Client: An aspartate sits beside a run of basic residues on a helix of my target, the CRISPR-associated endoribonuclease Cas2 from unclassified Candidatus Hadarchaeia.

The target sequence: MQTLVIYDISSNQLRDRLAKRLFDYGLQRVQLSAFCGELNSHDRDVLLRELPNFIDGERDRIYVVPLCDRCVRLWRAVAERPVEVVSKREVEIV

My starting nanobody binder: QVQLQESGGGLVQAGGSLRLSCAASGSDASYAIMGWYRQAPGKQREFVAISGTVNTKYAGSVKGRFTISRDNAKNTVYLQMNSLEPEDTAVYYCNVDDYRDEYWGQGTQVTVSA

How do they meet?

Consultant: Numbering sequentially along each chain, that aspartate is the target's Asp24, which hydrogen-bonds to the binder's CDR2 loop. CDR1 and CDR3 cover the target's Arg17, Lys20 and Arg21. All structures and binding effects here come from computation, not measurement. Each candidate modifies the parent, the best binder so far, and its substitutions carry forward only if it does better.

Client: Binder Ile50 rests on target Lys20, while binder Tyr99 lies against Arg21, Glu50 and Phe54. Does I50D/Y99H disrupt association?

Consultant: Yes, severe disruption is predicted, with no reliable pose. Both substitutions remove nonpolar surface, which may matter, but their effects can't be separated.

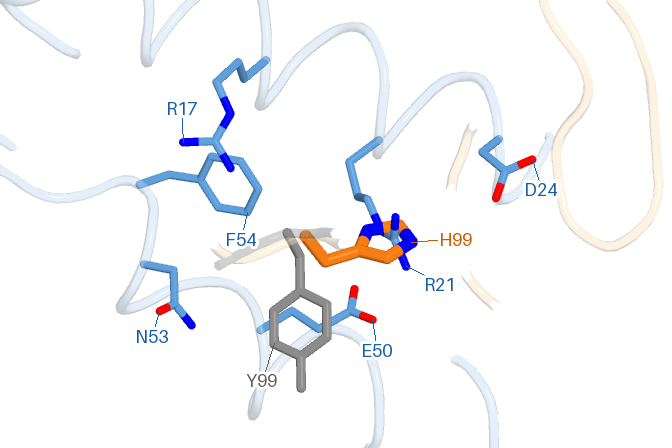
Y99H near target Arg21, Glu50 and Phe54, with the old side chain gray, the new one orange and target residues blue. Each close-up shows one of several predicted models, with close polar atoms joined by dashes; the discussion ignores those that don't recur across predictions.

Client: Binder Asn55 hydrogen-bonds to the target backbone at Phe23 and Asp24; binder Asp101 grazes Arg17. Should N55G/D101Y go into affinity maturation?

Consultant: No, it seems to undermine modelled binding badly. No dependable complex emerges, plausibly because glycine cannot supply asparagine's side-chain hydrogen bonds.

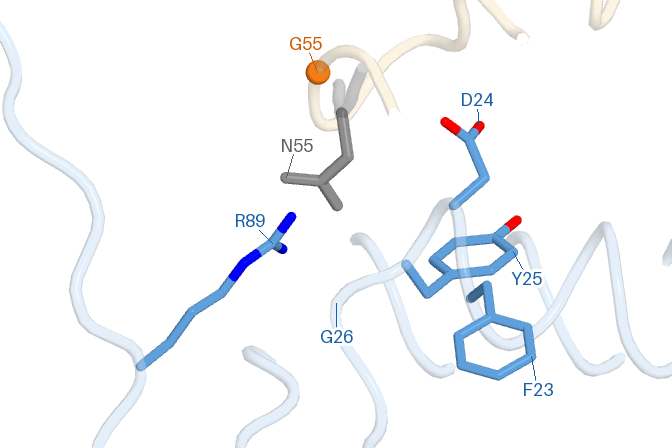
N55G beside target Phe23 and Asp24.

Client: Binder Ala29 and Ala32 make no steady target contact. Can A29L/A32S be regarded as beneficial?

Consultant: No, it is predicted to be very detrimental, leaving the binder's placement uncertain. The contacts don't explain why.

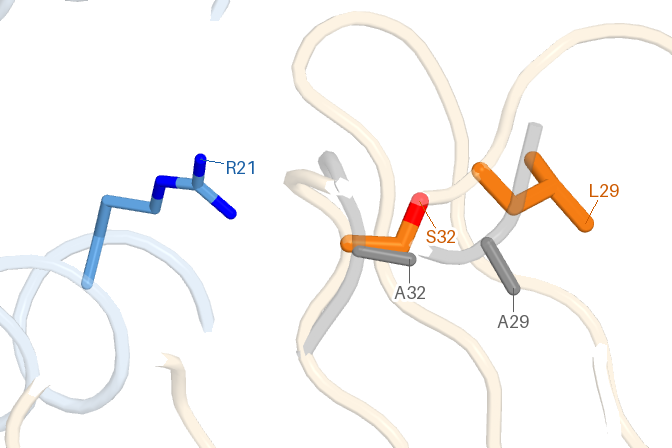
A29L/A32S with target Arg21.

Client: Binder Asp98 skims target Arg21. Binder Glu102 hydrogen-bonds to Gln13, leans on Arg17 and forms a salt bridge with Lys20. Does D98T/E102M disrupt association?

Consultant: Yes, heavily, and the prediction settles on no pose. Removing two carboxylates facing a basic helix probably sacrifices charge complementarity.

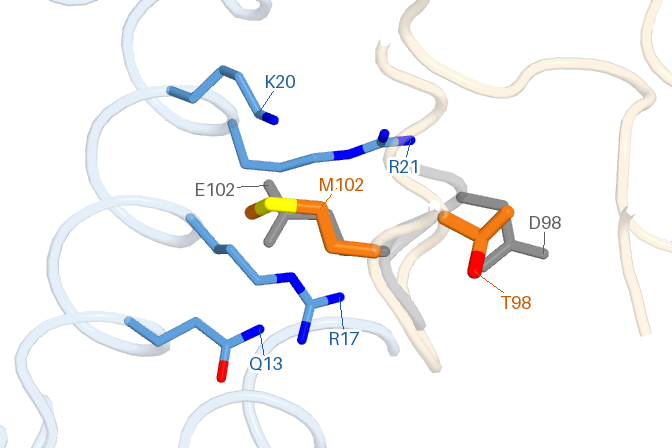
D98T/E102M with target Gln13, Arg17, Lys20 and Arg21.

Client: D98L/R100Q replaces Asp98 again, plus binder Arg100, which brushes target Arg17 and Asn53. Does it belong in the maturation round?

Consultant: No, computed binding is weaker and the pose unreliable. Such marginal contacts offer little explanation, though either residue might help shape CDR3.

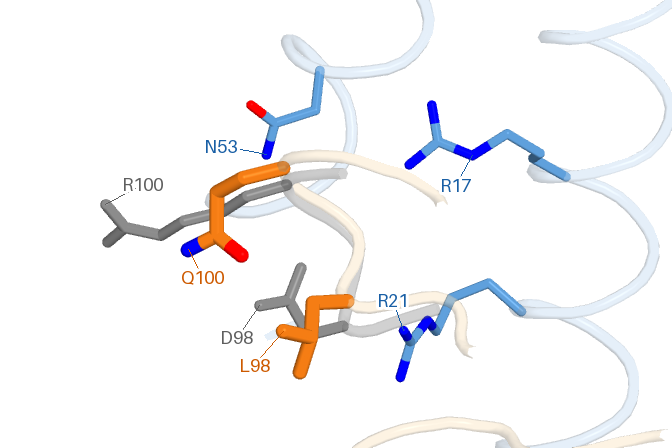
D98L/R100Q near target Arg17, Arg21 and Asn53.

Client: Binder Thr53 and Asn55 both hydrogen-bond to target Asp24. Is T53D/N55S beneficial for engagement?

Consultant: No, it is expected to be highly detrimental, with no clear placement. The new aspartate may repel Asp24, and serine may be too short to replace asparagine's bonds.

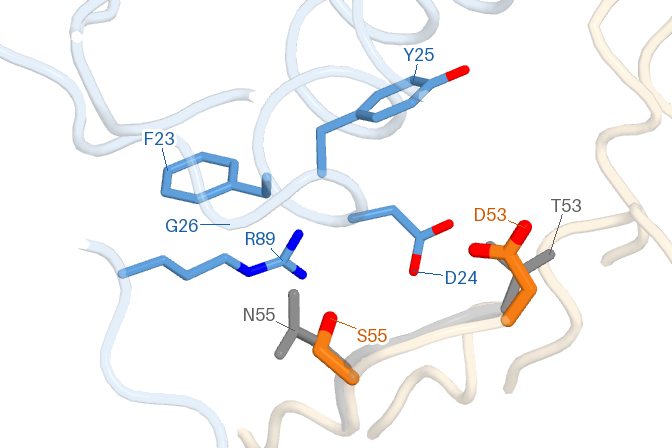
T53D/N55S around target Phe23 and Asp24.

Client: T53I/Y99R changes that same threonine and the tyrosine lying against target Arg21, Glu50 and Phe54. Is association disrupted?

Consultant: Yes, the predicted loss is large, and the new contacts are uncertain. Isoleucine has no hydroxyl to offer Asp24, and arginine may be unwelcome beside the target's own arginines.

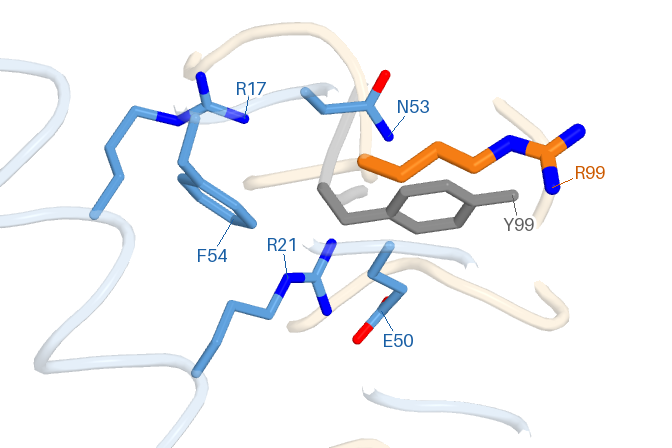
Y99R among target Arg17, Arg21, Glu50 and Phe54.

Client: Binder Ile33 nestles against target Lys20, Arg21 and Asp24, and binder Ile50 also meets Lys20. Should I33K/I50E go forward?

Consultant: No, it seems to undermine predicted binding severely, leaving no trustworthy pose. Lysine and arginine have long hydrocarbon stems, and the target's probably favor nonpolar neighbours here.

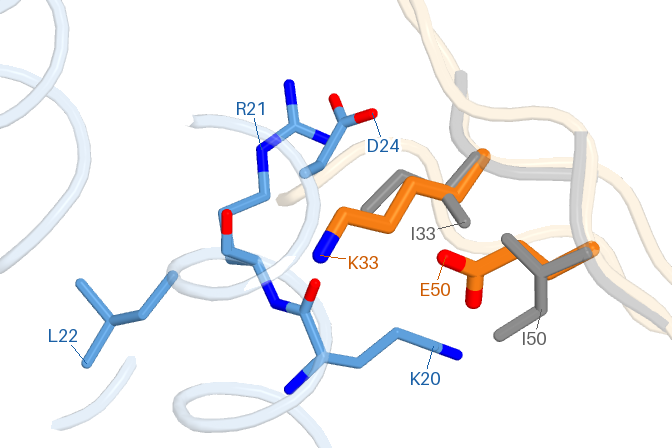
I33K/I50E facing target Lys20, Arg21 and Asp24.

Client: Can I33E/D98Y count as beneficial? It replaces the same Ile33 and the aspartate skimming target Arg21.

Consultant: No, it is modelled as strongly detrimental, without a settled complex. Both charges have now fared poorly at binder position 33, suggesting a nonpolar requirement, although neither comes alone.

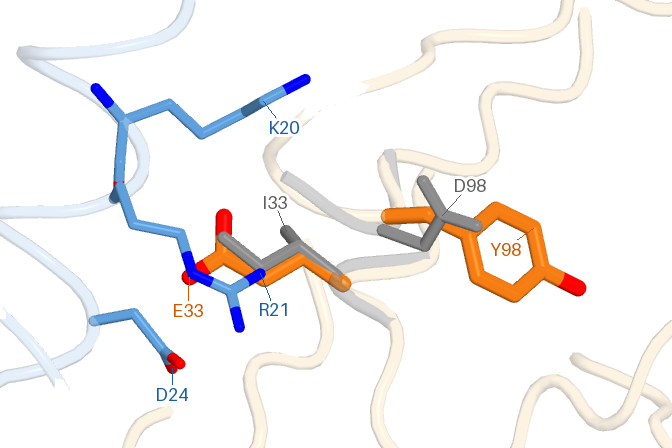
I33E/D98Y with target Lys20, Arg21 and Asp24.

Client: Binder Gly52 just reaches target Asp24, which binder Asn55 hydrogen-bonds. Does G52Y/N55S disrupt association?

Consultant: Yes, greatly, and no convincing pose is predicted. A ring replacing glycine could crowd the loop, but shortening Asn55 is equally suspect.

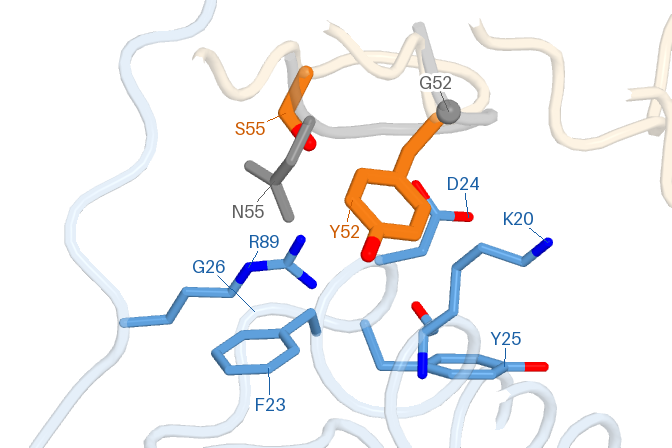
G52Y/N55S near target Lys20, Phe23 and Asp24.

Client: I33L/R100A alters the isoleucine over target Lys20, Arg21 and Asp24, and the arginine brushing Arg17 and Asn53. Is it one for maturation?

Consultant: No, predicted binding falls and the placement is unclear. Leucine is a conservative replacement, so losing binder Arg100 again may be the problem.

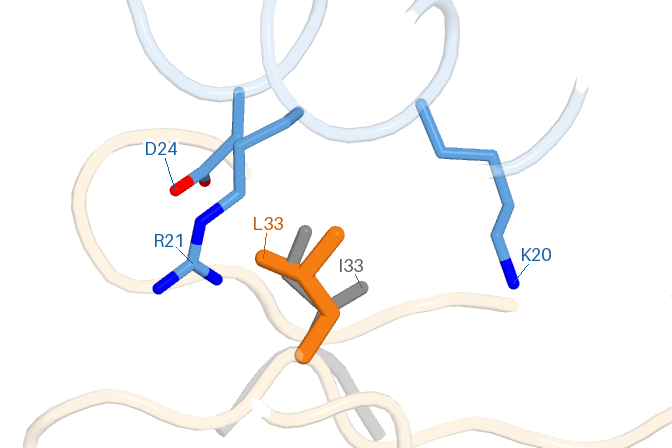
I33L against target Lys20, Arg21 and Asp24.

Client: I33V/Y99G shrinks two binder side chains resting on target Arg21. Does engagement benefit?

Consultant: No, it is expected to suffer greatly, with no firm pose. Glycine leaves nothing to cover target Glu50 and Phe54, and may loosen CDR3.

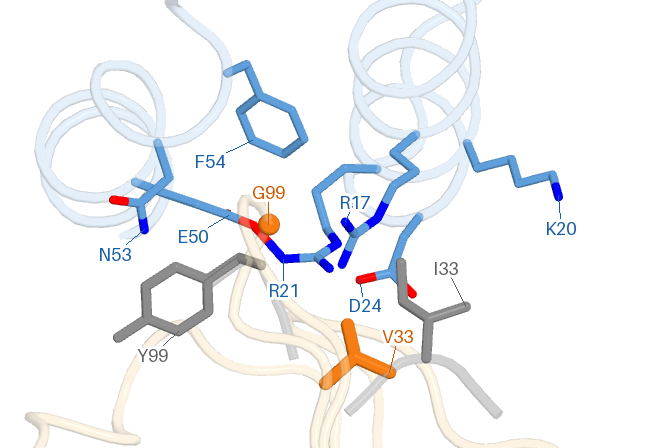
I33V/Y99G with target Lys20, Arg21, Glu50 and Phe54.

Client: Binder Asp97 forms salt bridges with target Arg17 and Lys20, while binder Gly52 grazes Asp24. Does G52R/D97E disrupt association?

Consultant: Yes, modelled association drops sharply and the contacts are unresolved. Glutamate keeps the charge, so its extra length, or arginine's bulk at 52, is the likelier cause.

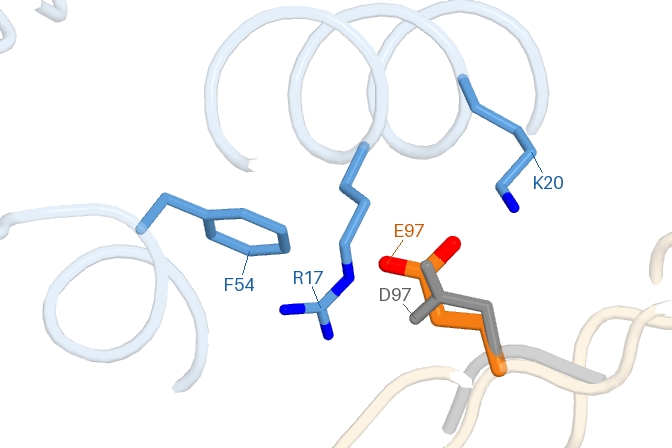
D97E near target Arg17, Lys20 and Phe54.

Client: Binder Tyr31 hydrogen-bonds through its backbone to target Arg21, and binder Lys57 hardly reaches Phe23. Should Y31I/K57Y go into maturation?

Consultant: Yes, it seems to boost predicted binding, and becomes the parent. Ile31 keeps the backbone bond, while Tyr57 lies against target Phe23 and hydrogen-bonds to its backbone. That added contact may help, though either substitution could be responsible.

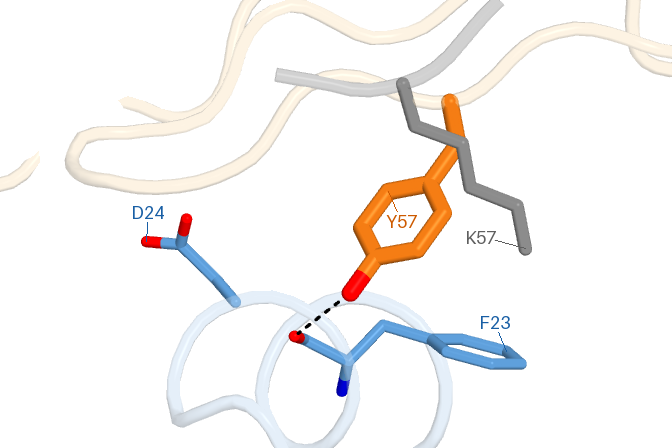
K57Y beside target Phe23 and Asp24.

Client: In this parent, Ile31 bonds to target Arg21, and Tyr99 covers target Arg21, Glu50, Asn53 and Phe54. Can I31V/Y99V be regarded as beneficial?

Consultant: Yes, a benefit is predicted, so both carry forward. Val31 and Val99 retain backbone bonds to target Arg21 and Arg17 respectively, and Val99 still meets Glu50, Asn53 and Phe54. It no longer covers Arg21, and binder Asp97 loses its salt bridge to Lys20, so the contacts don't explain the gain. Perhaps compact, branched side chains steady these loops.

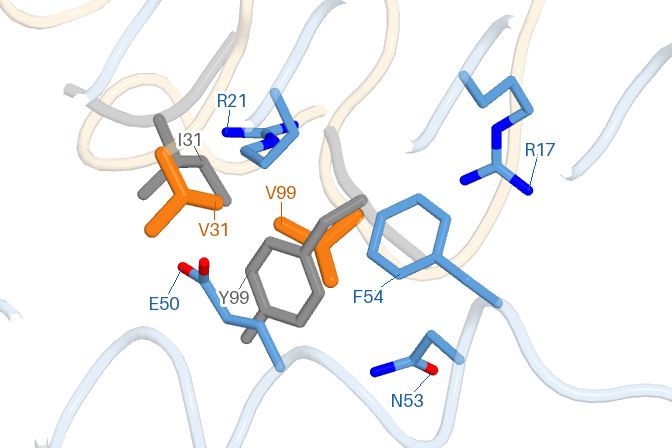
I31V/Y99V with target Arg17, Arg21, Glu50, Asn53 and Phe54.

Client: Binder Gly52 and Asp101 only brush target Asp24 and Arg17, respectively. Does G52Y/D101L disrupt association?

Consultant: Yes, a large loss is computed, with no credible pose. Every candidate with bulk at 52 has fared badly, suggesting limited room, although each carries another substitution.

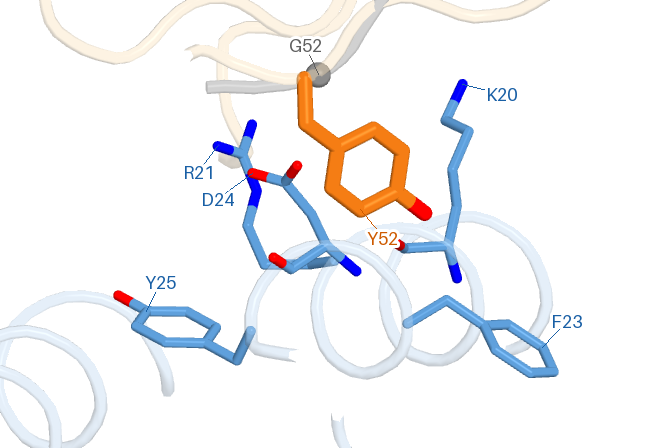
G52Y near target Lys20, Phe23 and Asp24.

Client: Binder Val54 bonds through its backbone to target Asp24, and binder Tyr57 bonds to the backbone of Phe23. Should V54R/Y57K join the maturation round?

Consultant: Yes, it is predicted to strengthen binding, making it the parent. Arg54 keeps the backbone bond, lies along target Asp24 and Tyr25, and forms a salt bridge with Asp43. The restored Lys57 rests on target Phe23, as binder Ile50 and Asn55 now do, and Asn55 regains its bond to that backbone. The new charge pair plausibly helps, though its effect isn't isolated.

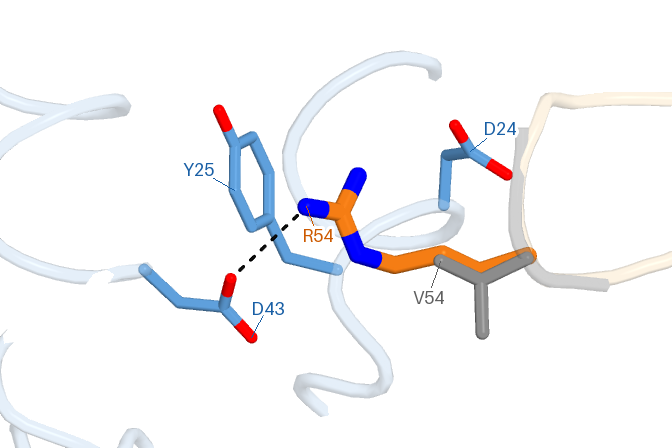
V54R with target Asp24, Tyr25 and Asp43.

Client: I33L/R54K changes that arginine bridging to target Asp43, and the isoleucine on Lys20, Arg21 and Asp24. Is it beneficial?

Consultant: No, it looks about neutral in the predictions, so the parent stays. Leu33 keeps the same partners, and Lys54 keeps the salt bridge but loses target Tyr25. Binder Tyr37 gains a hydrogen bond to Lys20, while binder Ile50 and Asp97 stop resting on Phe23 and Lys20, respectively. Preserving the chemistry seems to suffice.

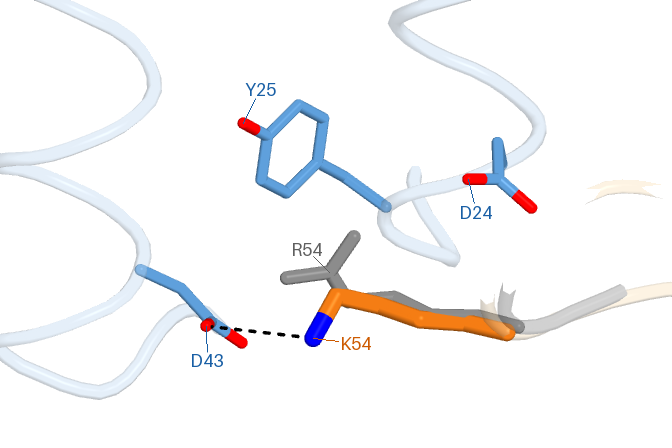
R54K with target Asp24, Tyr25 and Asp43.

Client: Which design is best overall?

Consultant: The current parent, which differs from the start by Y31V/V54R/Y99V. Its predicted binding is far better, and its interface is modelled with confidence.

Its sequence: QVQLQESGGGLVQAGGSLRLSCAASGSDASVAIMGWYRQAPGKQREFVAISGTRNTKYAGSVKGRFTISRDNAKNTVYLQMNSLEPEDTAVYYCNVDDVRDEYWGQGTQVTVSA

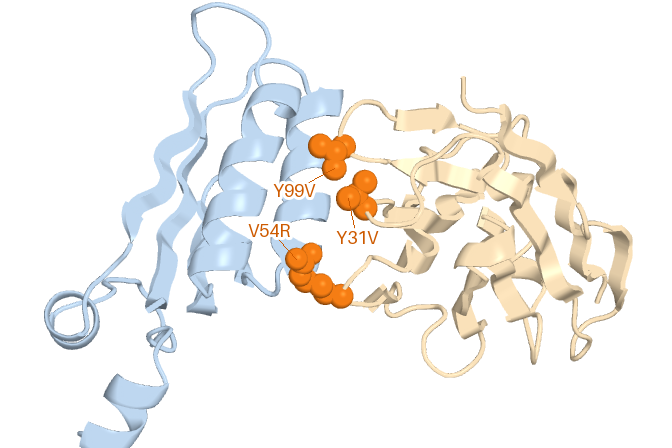
The final complex, target pale blue and binder pale orange, with side chains that differ from the start as orange spheres.

Client: What does this target want from a binder?

Consultant: The predictions favor a CDR2 that hydrogen-bonds around target Asp24 through Thr53 and Asn55, with a long positive side chain at 54 reaching target Asp43. Against the target's Arg17, Lys20 and Arg21, they favor aliphatic binder residues at 33 and 50, alongside acidic Asp97 and Glu102 and polar Asn95. Binder positions 31 and 99 hold the target's arginines through their backbones, and valine suits both, with 99 also covering target Glu50 and Asn53.

They disfavor charge at binder positions 33 and 50, bulk at 52, shortening Asn55, replacing Arg100 or the CDR3 acids, and histidine, arginine or glycine at 99. Because the substitutions all come in pairs, each single-position preference remains an inference.